Supplementary Note: Sequential edits to a nanobody aimed at a SinR family protein

The surface covered by the binder joins a lysine-bearing helix, a neighbouring strand with two adjacent tryptophans, a histidine-containing loop, and a second helix that offers an acid and another tryptophan. It belongs to a SinR family protein from Actinomycetes (the sequence may be a single domain), and the binder is a 125-residue nanobody. Nothing was measured in a laboratory: structures and outcomes alike were computed, each effect being called from how a structure prediction model rated the interface. Numbering is sequential along each chain as shown, not an antibody scheme.

Target sequence: MTAYLVSYDLKAPGKNYDSLIKYLKSHTNWWHHLGSTWVIVTNLSATQLRDGIAEHADDNDKFLVVKSGGIGAWSGFSTEGSEWLRKQL

Starting binder sequence: QVQLQESGGGLVQPGGSLRLSCAASGLISSIFKYGWFRQAPGKEREFVAMISVLFGITDYADSVKGRFTISRDNGKNTVYLQMDSLKPEDTAVYYCAARDEDSDYSGIGFVYDSWGQGTQVTVSS

Predicted structure:
């Protein structure tokens, strides 16, 4: 299982937003305590995850998938959100 | 409410196979994911496999990958776990679990809100 940081910039959120959210939530584990940034835990490659996201986005939308290096720092999240990051990044 | 009923557990020799079934009933239209978990005596419950309803995404714990297969019958509300090449370390109570779409209060995706009673799998000579 690999943890990926996923970030997106949607030009015209609408019907496709619901489909994208459902797709992201369909993975084994996920974290969503920011507006447009998730951590997704999956056996997919970064390329496969990007391709899956693209099926639920418009041609004008932007998205980035980056593998976690295992080190991070954060502020302002709940205890549960913070503990999840400590364990899964 | 969703009710989950596991079946298909039993005693099997090392290298053998079993197929577990999980029948879902009740308010099943909002189920978003199914999972299989297991718990050996004195150990914490651990993830085994998952399948998502809408997209058919499957995933497995590293310890069972290549030996276990999760599947779902689209015409029946039943989830299966095919377990091949069973080892003594696979001995546990196996639980079916389901996640409702509306249960995302924590912002974290590993929570399941409905659980079966469990079925015993014993791998022993």
């Amino acid at each position: 299982m690999t943890a990926y940081l996923v970030s997106y910039d949607l030009k015209a959120p609408g019907k496709n937003y619901d489909s994208l959210i459902k797709y992201l939530k369909s993975h084994t584990n996920w974290w969503h305590h920011l507006g447009s940034t998730w951590v997704i835990v999956t056996n997919l490659s970064a390329t496969q995850l990007r391709d899956g996201i693209a099926e639920h986005a418009d041609d004008n939308d932007k998205f980035l998938v980056v593998k976690s290096g295992g080190i991070g720092a954060w502020s302002g999240f709940s205890t549960e959100g913070s503990e999840w990051l400590r364990k899964q990044l | 409410q969703v009710q989950l009923q596991e079946s298909g557990g039993g005693l099997v020799q090392p290298g053998g196979s079993l197929r577990l079934s999980c029948a879902a009933s009740g308010l099943i239209s909002s189920i978003f994911k199914y999972g299989w978990f297991r718990q050996a005596p004195g150990k914490e419950r651990e993830f085994v496999a998952m399948i998502s309803v809408l997209f058919g995404i499957t995933d497995y714990a590293d310890s069972v990958k290549g030996r276990f297969t999760i599947s779902r019958d689209n015409g029946k509300n039943t989830v299966y776990l095919q377990m091949d090449s069973l080892k003594p370390e696979d001995t546990a109570v196996y639980y079916c679990a389901a996640r409702d779409e509306d249960s995302d209060y924590s912002g974290i995706g590993f929570v399941y809100d409905s659980w079966g009673q469990g079925t015993q799998v014993t791998v022993s000579s």

In the starting model, CDR2 of the binder lay over target residues Lys22, Tyr23, Ser26, Thr28 and Asn43. CDR3 ran past Lys25 and Trp30 toward His33, Glu80 and Trp84, while CDR1 sat near Lys25 and Ser26. Each round below applied its edits to the reference, meaning the best design so far.

Round 1. Leu54Gly/Ile57Val/Phe110Tyr changed two CDR2 residues and one in CDR3. Leu54 had rested against target Lys22, Ile57 against Tyr23 and Ser26, and Phe110 against Asn29, which its backbone also hydrogen-bonded. The result was a predicted loss, and the reference stood. Gly54 touched nothing steadily, Val57 exchanged Tyr23 for His27, and Tyr110 kept its predecessor's contacts. Glycine has no side chain to cover Lys22, which may have contributed, but the three edits were not separated.

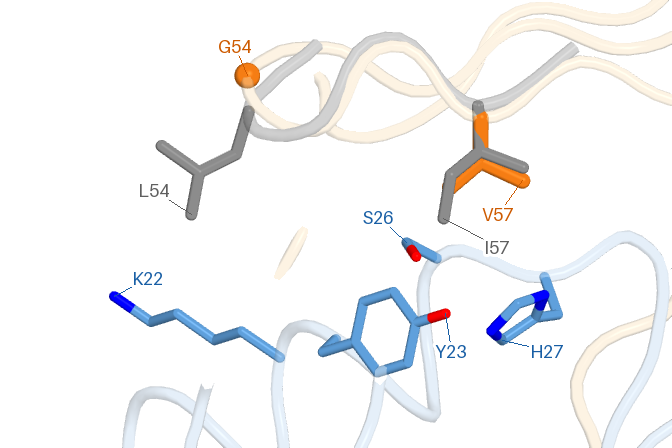
Close-up of Leu54Gly and Ile57Val near target Lys22, Tyr23, Ser26 and His27, with the old side chains gray, the new ones orange and the target's residues blue. Dashes in these pictures mark polar contacts in a single prediction; the text follows the consensus of the predictions, so the two can differ.

Round 2. Phe55Thr/Asp59Ser/Asp104Ile touched CDR2 twice and CDR3 once. Phe55 had lain against target Lys22, Tyr23 and His56. Asp59 had hydrogen-bonded Thr28 and Asn43, and Asp104 had paired its charge with Lys25 beside Trp30. A large predicted loss followed. The model settled on no reliable placement, so new contacts could not be read. One inference is that isoleucine, being uncharged, could not replace the salt bridge to Lys25; the other two edits may have mattered as much.

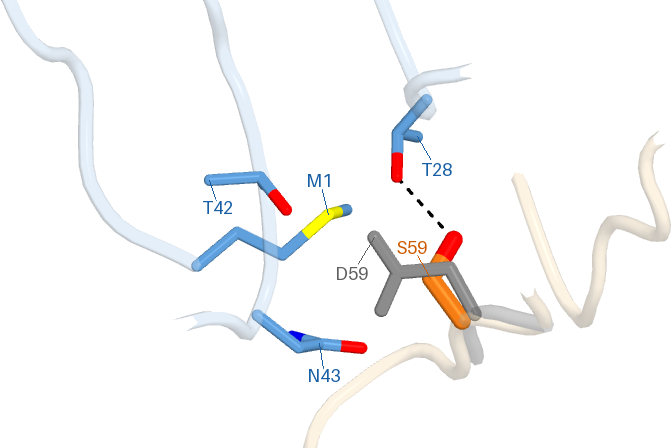
Close-up of Asp59Ser, with target residues Met1, Thr28, Thr42 and Asn43.

Round 3. Lys33Arg/Leu54Met/Gly109Leu spread across all three CDRs. The Lys33 side chain had hydrogen-bonded the target backbone at Lys25 and His27, Leu54 had covered Lys22, and Gly109 had joined Trp30 backbone to backbone. The model returned a large predicted loss, again without a trustworthy pose. Leucine at 109 placed a bulky side chain where glycine had none, and crowding there is a possible cause, though not an isolated one.

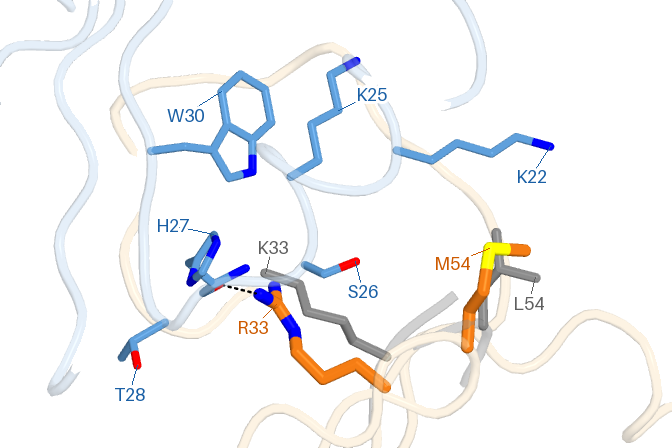
Close-up of Lys33Arg and Leu54Met, with target residues Lys22, Lys25, Ser26, His27, Thr28 and Trp30.

Round 4. Ser52Gly/Phe110Tyr paired a CDR2 edit with one in CDR3. Ser52 had sat against target Ser26, and Phe110 against Asn29. This combination also gave a predicted loss. Gly52 lost its contact, Tyr110 kept those of phenylalanine, and Asp104 of the binder no longer rested against Lys25. The missing serine side chain offers a plausible partial reason; the contacts show no fault in the added tyrosine hydroxyl.

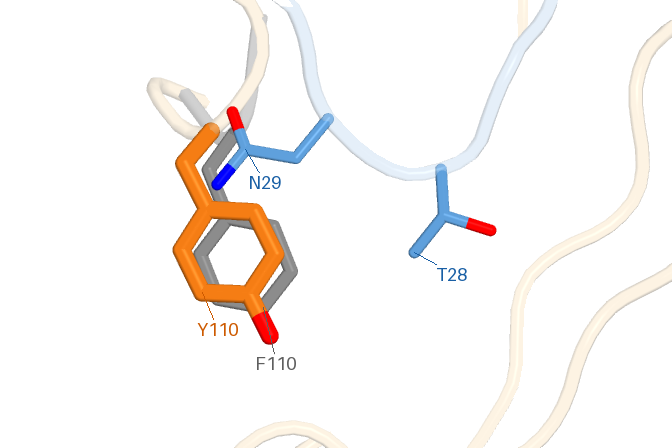
Close-up of Phe110Tyr, with target residues Thr28 and Asn29.

Round 5. Leu54Ala/Asp59Phe altered two CDR2 positions. Leu54 had covered target Lys22; Asp59 had reached Met1, Thr28 and Asn43, with hydrogen bonds to the last two. The outcome was a large predicted loss with no dependable pose. Phenylalanine offers neither the charge nor the hydrogen-bonding atoms of aspartate, a likely handicap beside Thr28 and Asn43, although the smaller alanine may have shared in the effect.

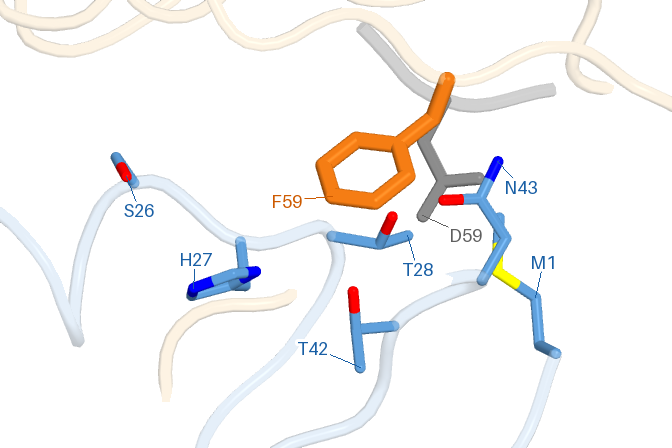
Close-up of Asp59Phe, with target residues Met1, Ser26, His27, Thr28, Thr42 and Asn43.

Round 6. Lys33Val/Tyr105Glu changed CDR1 and CDR3. Lys33 had hydrogen-bonded the target backbone at Lys25 and His27 and lain against Ser26, whereas Tyr105 had no steady contact. Here the model gave a predicted gain, and both edits entered the reference. Neither new side chain made a steady contact itself. Instead, Arg99 of the binder now hydrogen-bonded the backbone of Lys25 and His27, while the salt bridge from Glu101 to Lys22 disappeared. Removing a positive charge and adding a negative one probably suited this lysine-rich area, but the two effects cannot be divided.

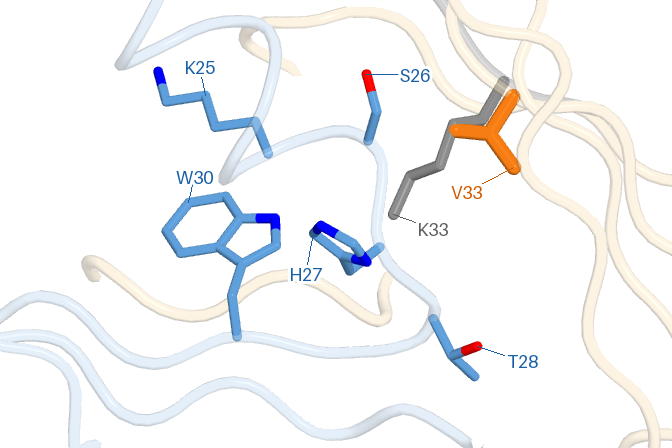
Close-up of Lys33Val, with target residues Lys25, Ser26, His27, Thr28 and Trp30.

Round 7. Ile108Phe/Phe110Leu exchanged side chains within CDR3. In the reference, Ile108 lay against target Trp31 and Trp84, and Phe110 against Thr28 and Asn29. A predicted loss resulted. Phe108 actually touched more of the target, adding His33, Glu80 and Gly81, while Leu110 kept Asn29, gained a backbone hydrogen bond to it and gave up Thr28. The contacts do not explain the loss; extra aromatic surface at 108 was at least not enough to prevent it.

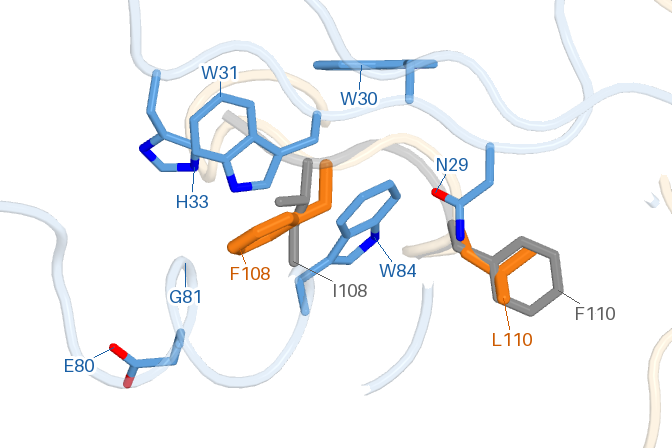
Close-up of Ile108Phe and Phe110Leu, with target residues Asn29, Trp30, Trp31, His33, Glu80, Gly81 and Trp84.

Round 8. Asp104Glu/Ile108Arg/Val111Glu placed three charged side chains in CDR3. Asp104 had only grazed target Trp30, Ile108 had lain against Trp31 and Trp84, and Val111 had touched nothing steadily. The set brought a predicted gain and was carried forward whole. Glu104 came near Lys25 and Trp30, Arg108 near Asn29, and Glu111 stayed without contact. The salt bridge from Glu101 to Lys22 returned, and Glu105 met His32 and His33, though several CDR2 contacts were lost. More negative charge facing the lysines may have helped; no single edit was isolated.

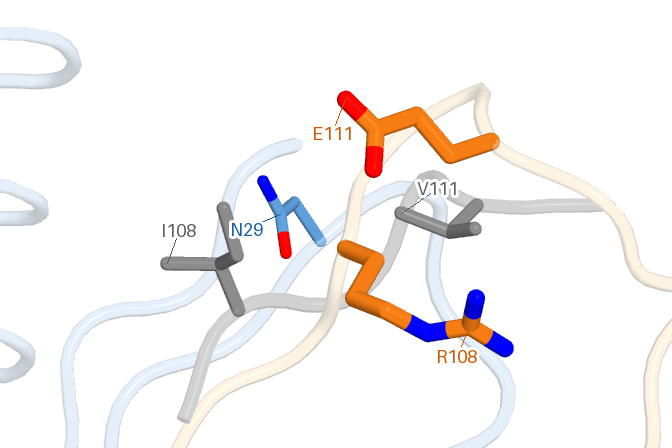
Close-up of Ile108Arg and Val111Glu near target Asn29, with the old binder laid onto the new pose.

Round 9. Ile57Val/Ser103Asp combined a small trim in CDR2 with a new acid in CDR3. Ile57 had rested against target Tyr23, Ser26 and His27, and Ser103 had passed close to Lys25. The pair earned a predicted gain and joined the reference. Val57 kept Tyr23 and Ser26 but not His27, Asp103 stayed close to Lys25, and Met50 let go of Thr28. Contacts alone do not account for the gain; attraction between the new acid and Lys25 is a tentative reason.

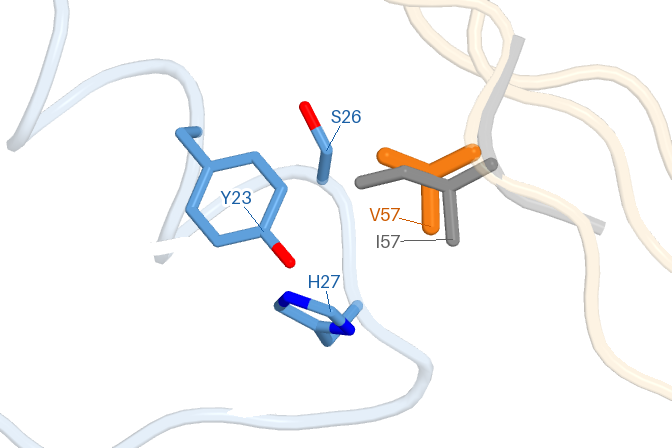
Close-up of Ile57Val, with target residues Tyr23, Ser26 and His27.

Round 10. Asp59Leu/Gly107Trp changed CDR2 and CDR3. Asp59 now hydrogen-bonded target Thr28, Thr42 and the backbone of Asn43, while Gly107 made backbone hydrogen bonds to Trp30 and Trp84. The verdict was a large predicted loss. Leu59 lay against Met1, Thr42 and Asn43 without hydrogen bonds; Trp107 covered Trp31, His33, Glu80 and Trp84 but lost both backbone links. Added greasy contact seemingly did not repay the lost polar ones.

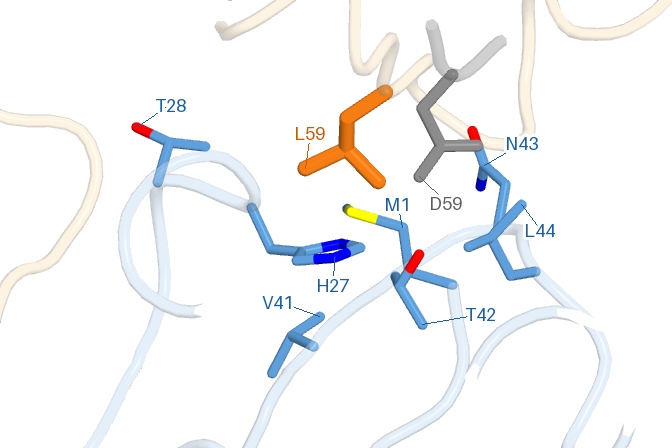
Close-up of Asp59Leu, with target residues Met1, His27, Thr28, Val41, Thr42, Asn43 and Leu44.

Round 11. Gly109Pro/Phe110Leu altered neighbours in CDR3. The backbone of Gly109 had hydrogen-bonded target Asn29, and Phe110 had rested against Thr28. Together the edits caused a large predicted loss. Pro109 touched Asn29 without that hydrogen bond, and Leu110 held no steady contact. Elsewhere, Leu54 lost Lys22. Proline's lack of a backbone N–H and the smaller, non-aromatic leucine are both possible contributors.

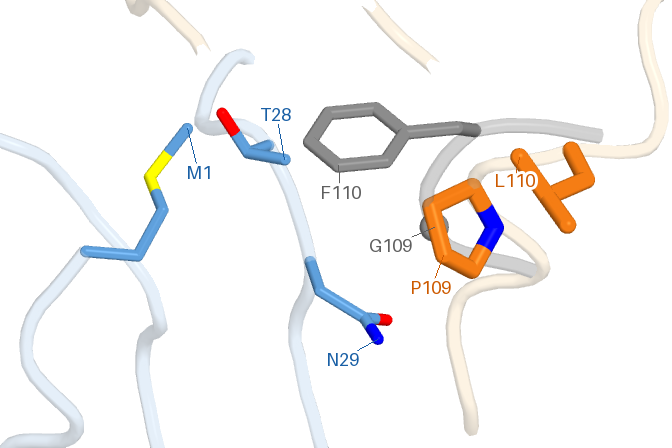
Close-up of Gly109Pro and Phe110Leu, with target residues Met1, Thr28 and Asn29.

Round 12. Leu54Met/Phe55Leu/Arg108His changed two CDR2 residues and one in CDR3. Leu54 had covered target Lys22, Phe55 had spanned Ser19, Lys22, Tyr23 and His56, and Arg108 had merely approached Asn29. Once more there was a large predicted loss, with no placement firm enough to read. Leucine is smaller than phenylalanine and has no ring, so it may have filled the space near Tyr23 and His56 less well, but the edits were tested only together.

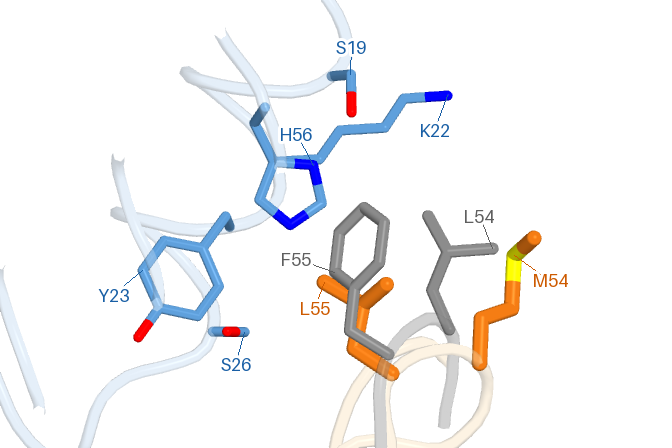
Close-up of Leu54Met and Phe55Leu, with target residues Ser19, Lys22, Tyr23, Ser26 and His56.

Round 13. Asp59Leu/Asp102Leu/Ser106Tyr replaced three polar residues. Asp59 had bonded target Thr28, Thr42 and Asn43; Asp102 had lain against Trp30, its backbone hydrogen-bonded to Lys25; Ser106 had hydrogen-bonded His33 and Glu80 beside Trp84. The model predicted a large loss and no clear pose. Losing two acids from a binder that faces lysines is a reasonable suspect, with the share of tyrosine unknown.

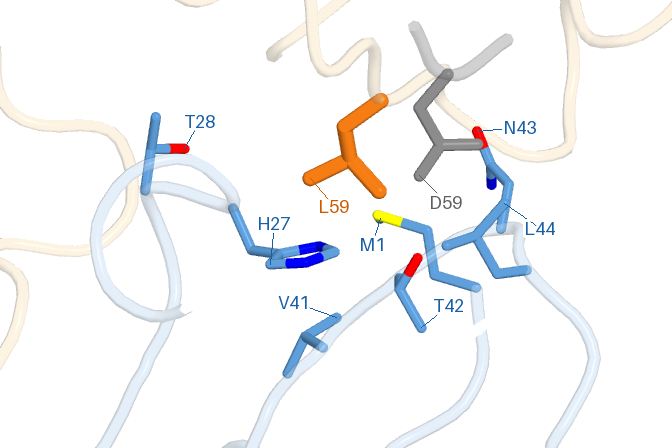
Close-up of Asp59Leu, with target residues Met1, His27, Thr28, Val41, Thr42, Asn43 and Leu44.

Round 14. Phe55Trp/Ser106Arg/Gly107Leu enlarged three side chains. Phe55 had spanned target Ser19, Lys22, Tyr23 and His56, Ser106 had hydrogen-bonded His33 and Glu80, and Gly107 had held Trp30 and Trp84 through its backbone. This too was a large predicted loss, and the interface could not be placed with confidence. Too much bulk is the simplest inference, though which position suffered from it remains open.

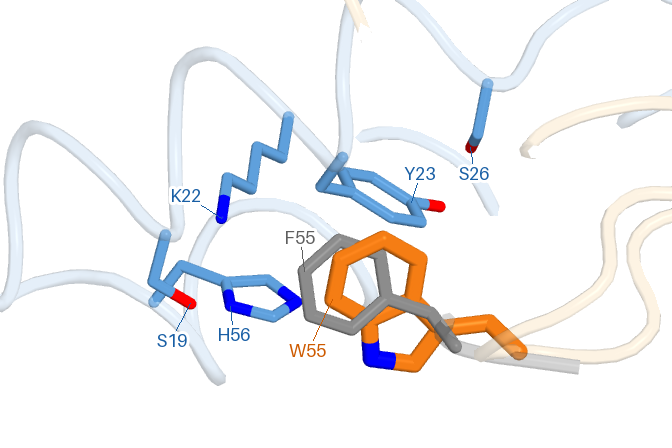
Close-up of Phe55Trp, with target residues Ser19, Lys22, Tyr23, Ser26 and His56.

Round 15. Asp59Gln/Glu105Ser/Ser106Arg altered CDR2 and two adjacent CDR3 positions. Asp59 had bonded target Thr28, Thr42 and Asn43, Glu105 had met His32 and His33, and Ser106 had hydrogen-bonded His33 and Glu80. The change was a predicted loss. Gln59 still hydrogen-bonded Thr28 and Thr42 and added His27, Ser105 kept its predecessor's contacts, and Arg106 formed a salt bridge with Glu80. With so much preserved, the contacts explain little; the removal of two negative charges is one possibility.

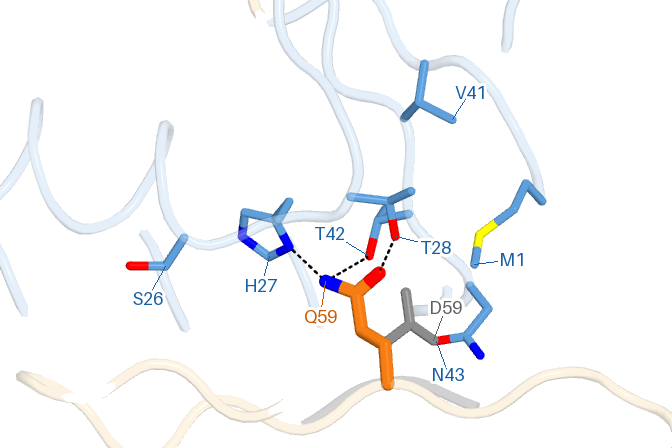
Close-up of Asp59Gln, with target residues Met1, Ser26, His27, Thr28, Thr42, Val41 and Asn43.

Round 16. Gly107Asn/Arg108His changed neighbouring CDR3 residues. Gly107 had made backbone hydrogen bonds to target Trp30 and Trp84, and Arg108 had only skirted Asn29. The outcome was a large predicted loss. Asn107 nevertheless kept both backbone links and added contacts with Asn29 and Trp30, and His108 rested against Glu80. Arg99 moved off Trp30. These contacts do not explain the size of the drop.

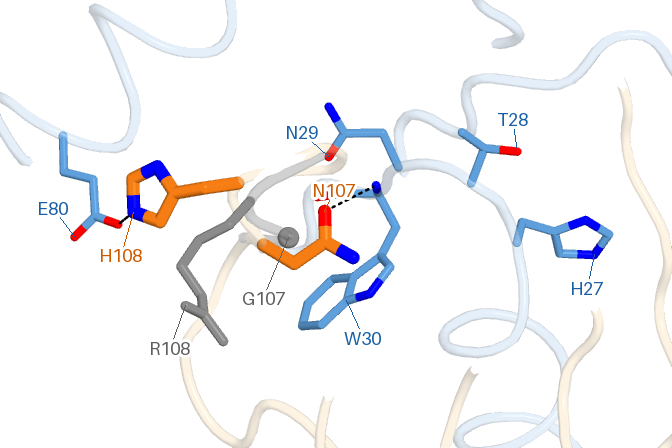
Close-up of Gly107Asn and Arg108His, with target residues His27, Thr28, Asn29, Trp30 and Glu80.

The overall best was therefore the reference set in Round 9, a large predicted gain over the start. It carried Lys33Val, Ile57Val, Ser103Asp, Asp104Glu, Tyr105Glu, Ile108Arg and Val111Glu.

Final binder sequence: QVQLQESGGGLVQPGGSLRLSCAASGLISSIFVYGWFRQAPGKEREFVAMISVLFGVTDYADSVKGRFTISRDNGKNTVYLQMDSLKPEDTAVYYCAARDEDDEESGRGFEYDSWGQGTQVTVSS

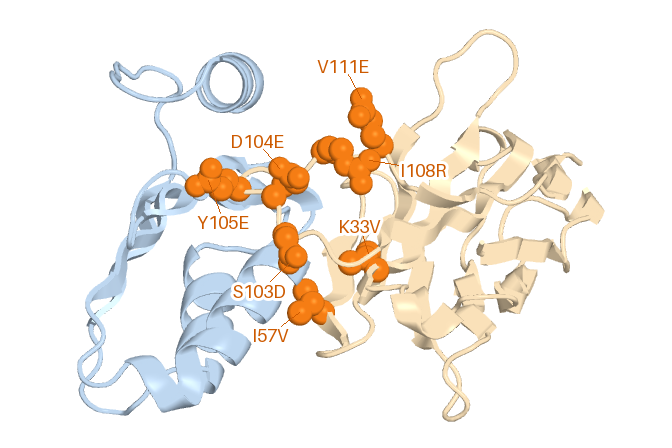
The whole final complex, with the target pale blue, the binder pale orange and the side chains that differ from the start shown as orange spheres.

What the predictions favored was an acidic CDR3 over the lysine-bearing helix, framed by a few well-filled contacts in CDR2. Glu101 paired with target Lys22, and acids at 103 to 105 accompanied the gains, although always in combination. At 59, aspartate served best: serine, phenylalanine, leucine and glutamine all appeared in losing sets, so a small acid able to hydrogen-bond near Thr28, Thr42 and Asn43 is the safer choice. Position 55 favored phenylalanine over threonine, leucine or tryptophan, and 54 favored leucine over glycine, alanine or methionine. Glycine at 107 and 109 was never replaced without a loss, which argues for leaving both small. Phenylalanine at 110 outlasted tyrosine and leucine, and serine at 106 outlasted arginine and tyrosine, even where arginine gained a salt bridge. Position 33 tolerated valine but not, in its one test, arginine; 108 accepted arginine, while phenylalanine and histidine accompanied losses. Because every round joined at least two edits, these are predicted preferences rather than proven single effects. The edits to avoid first are those that strip acids facing the lysines, swap Asp59 for a greasy residue, or add bulk at the CDR3 glycines.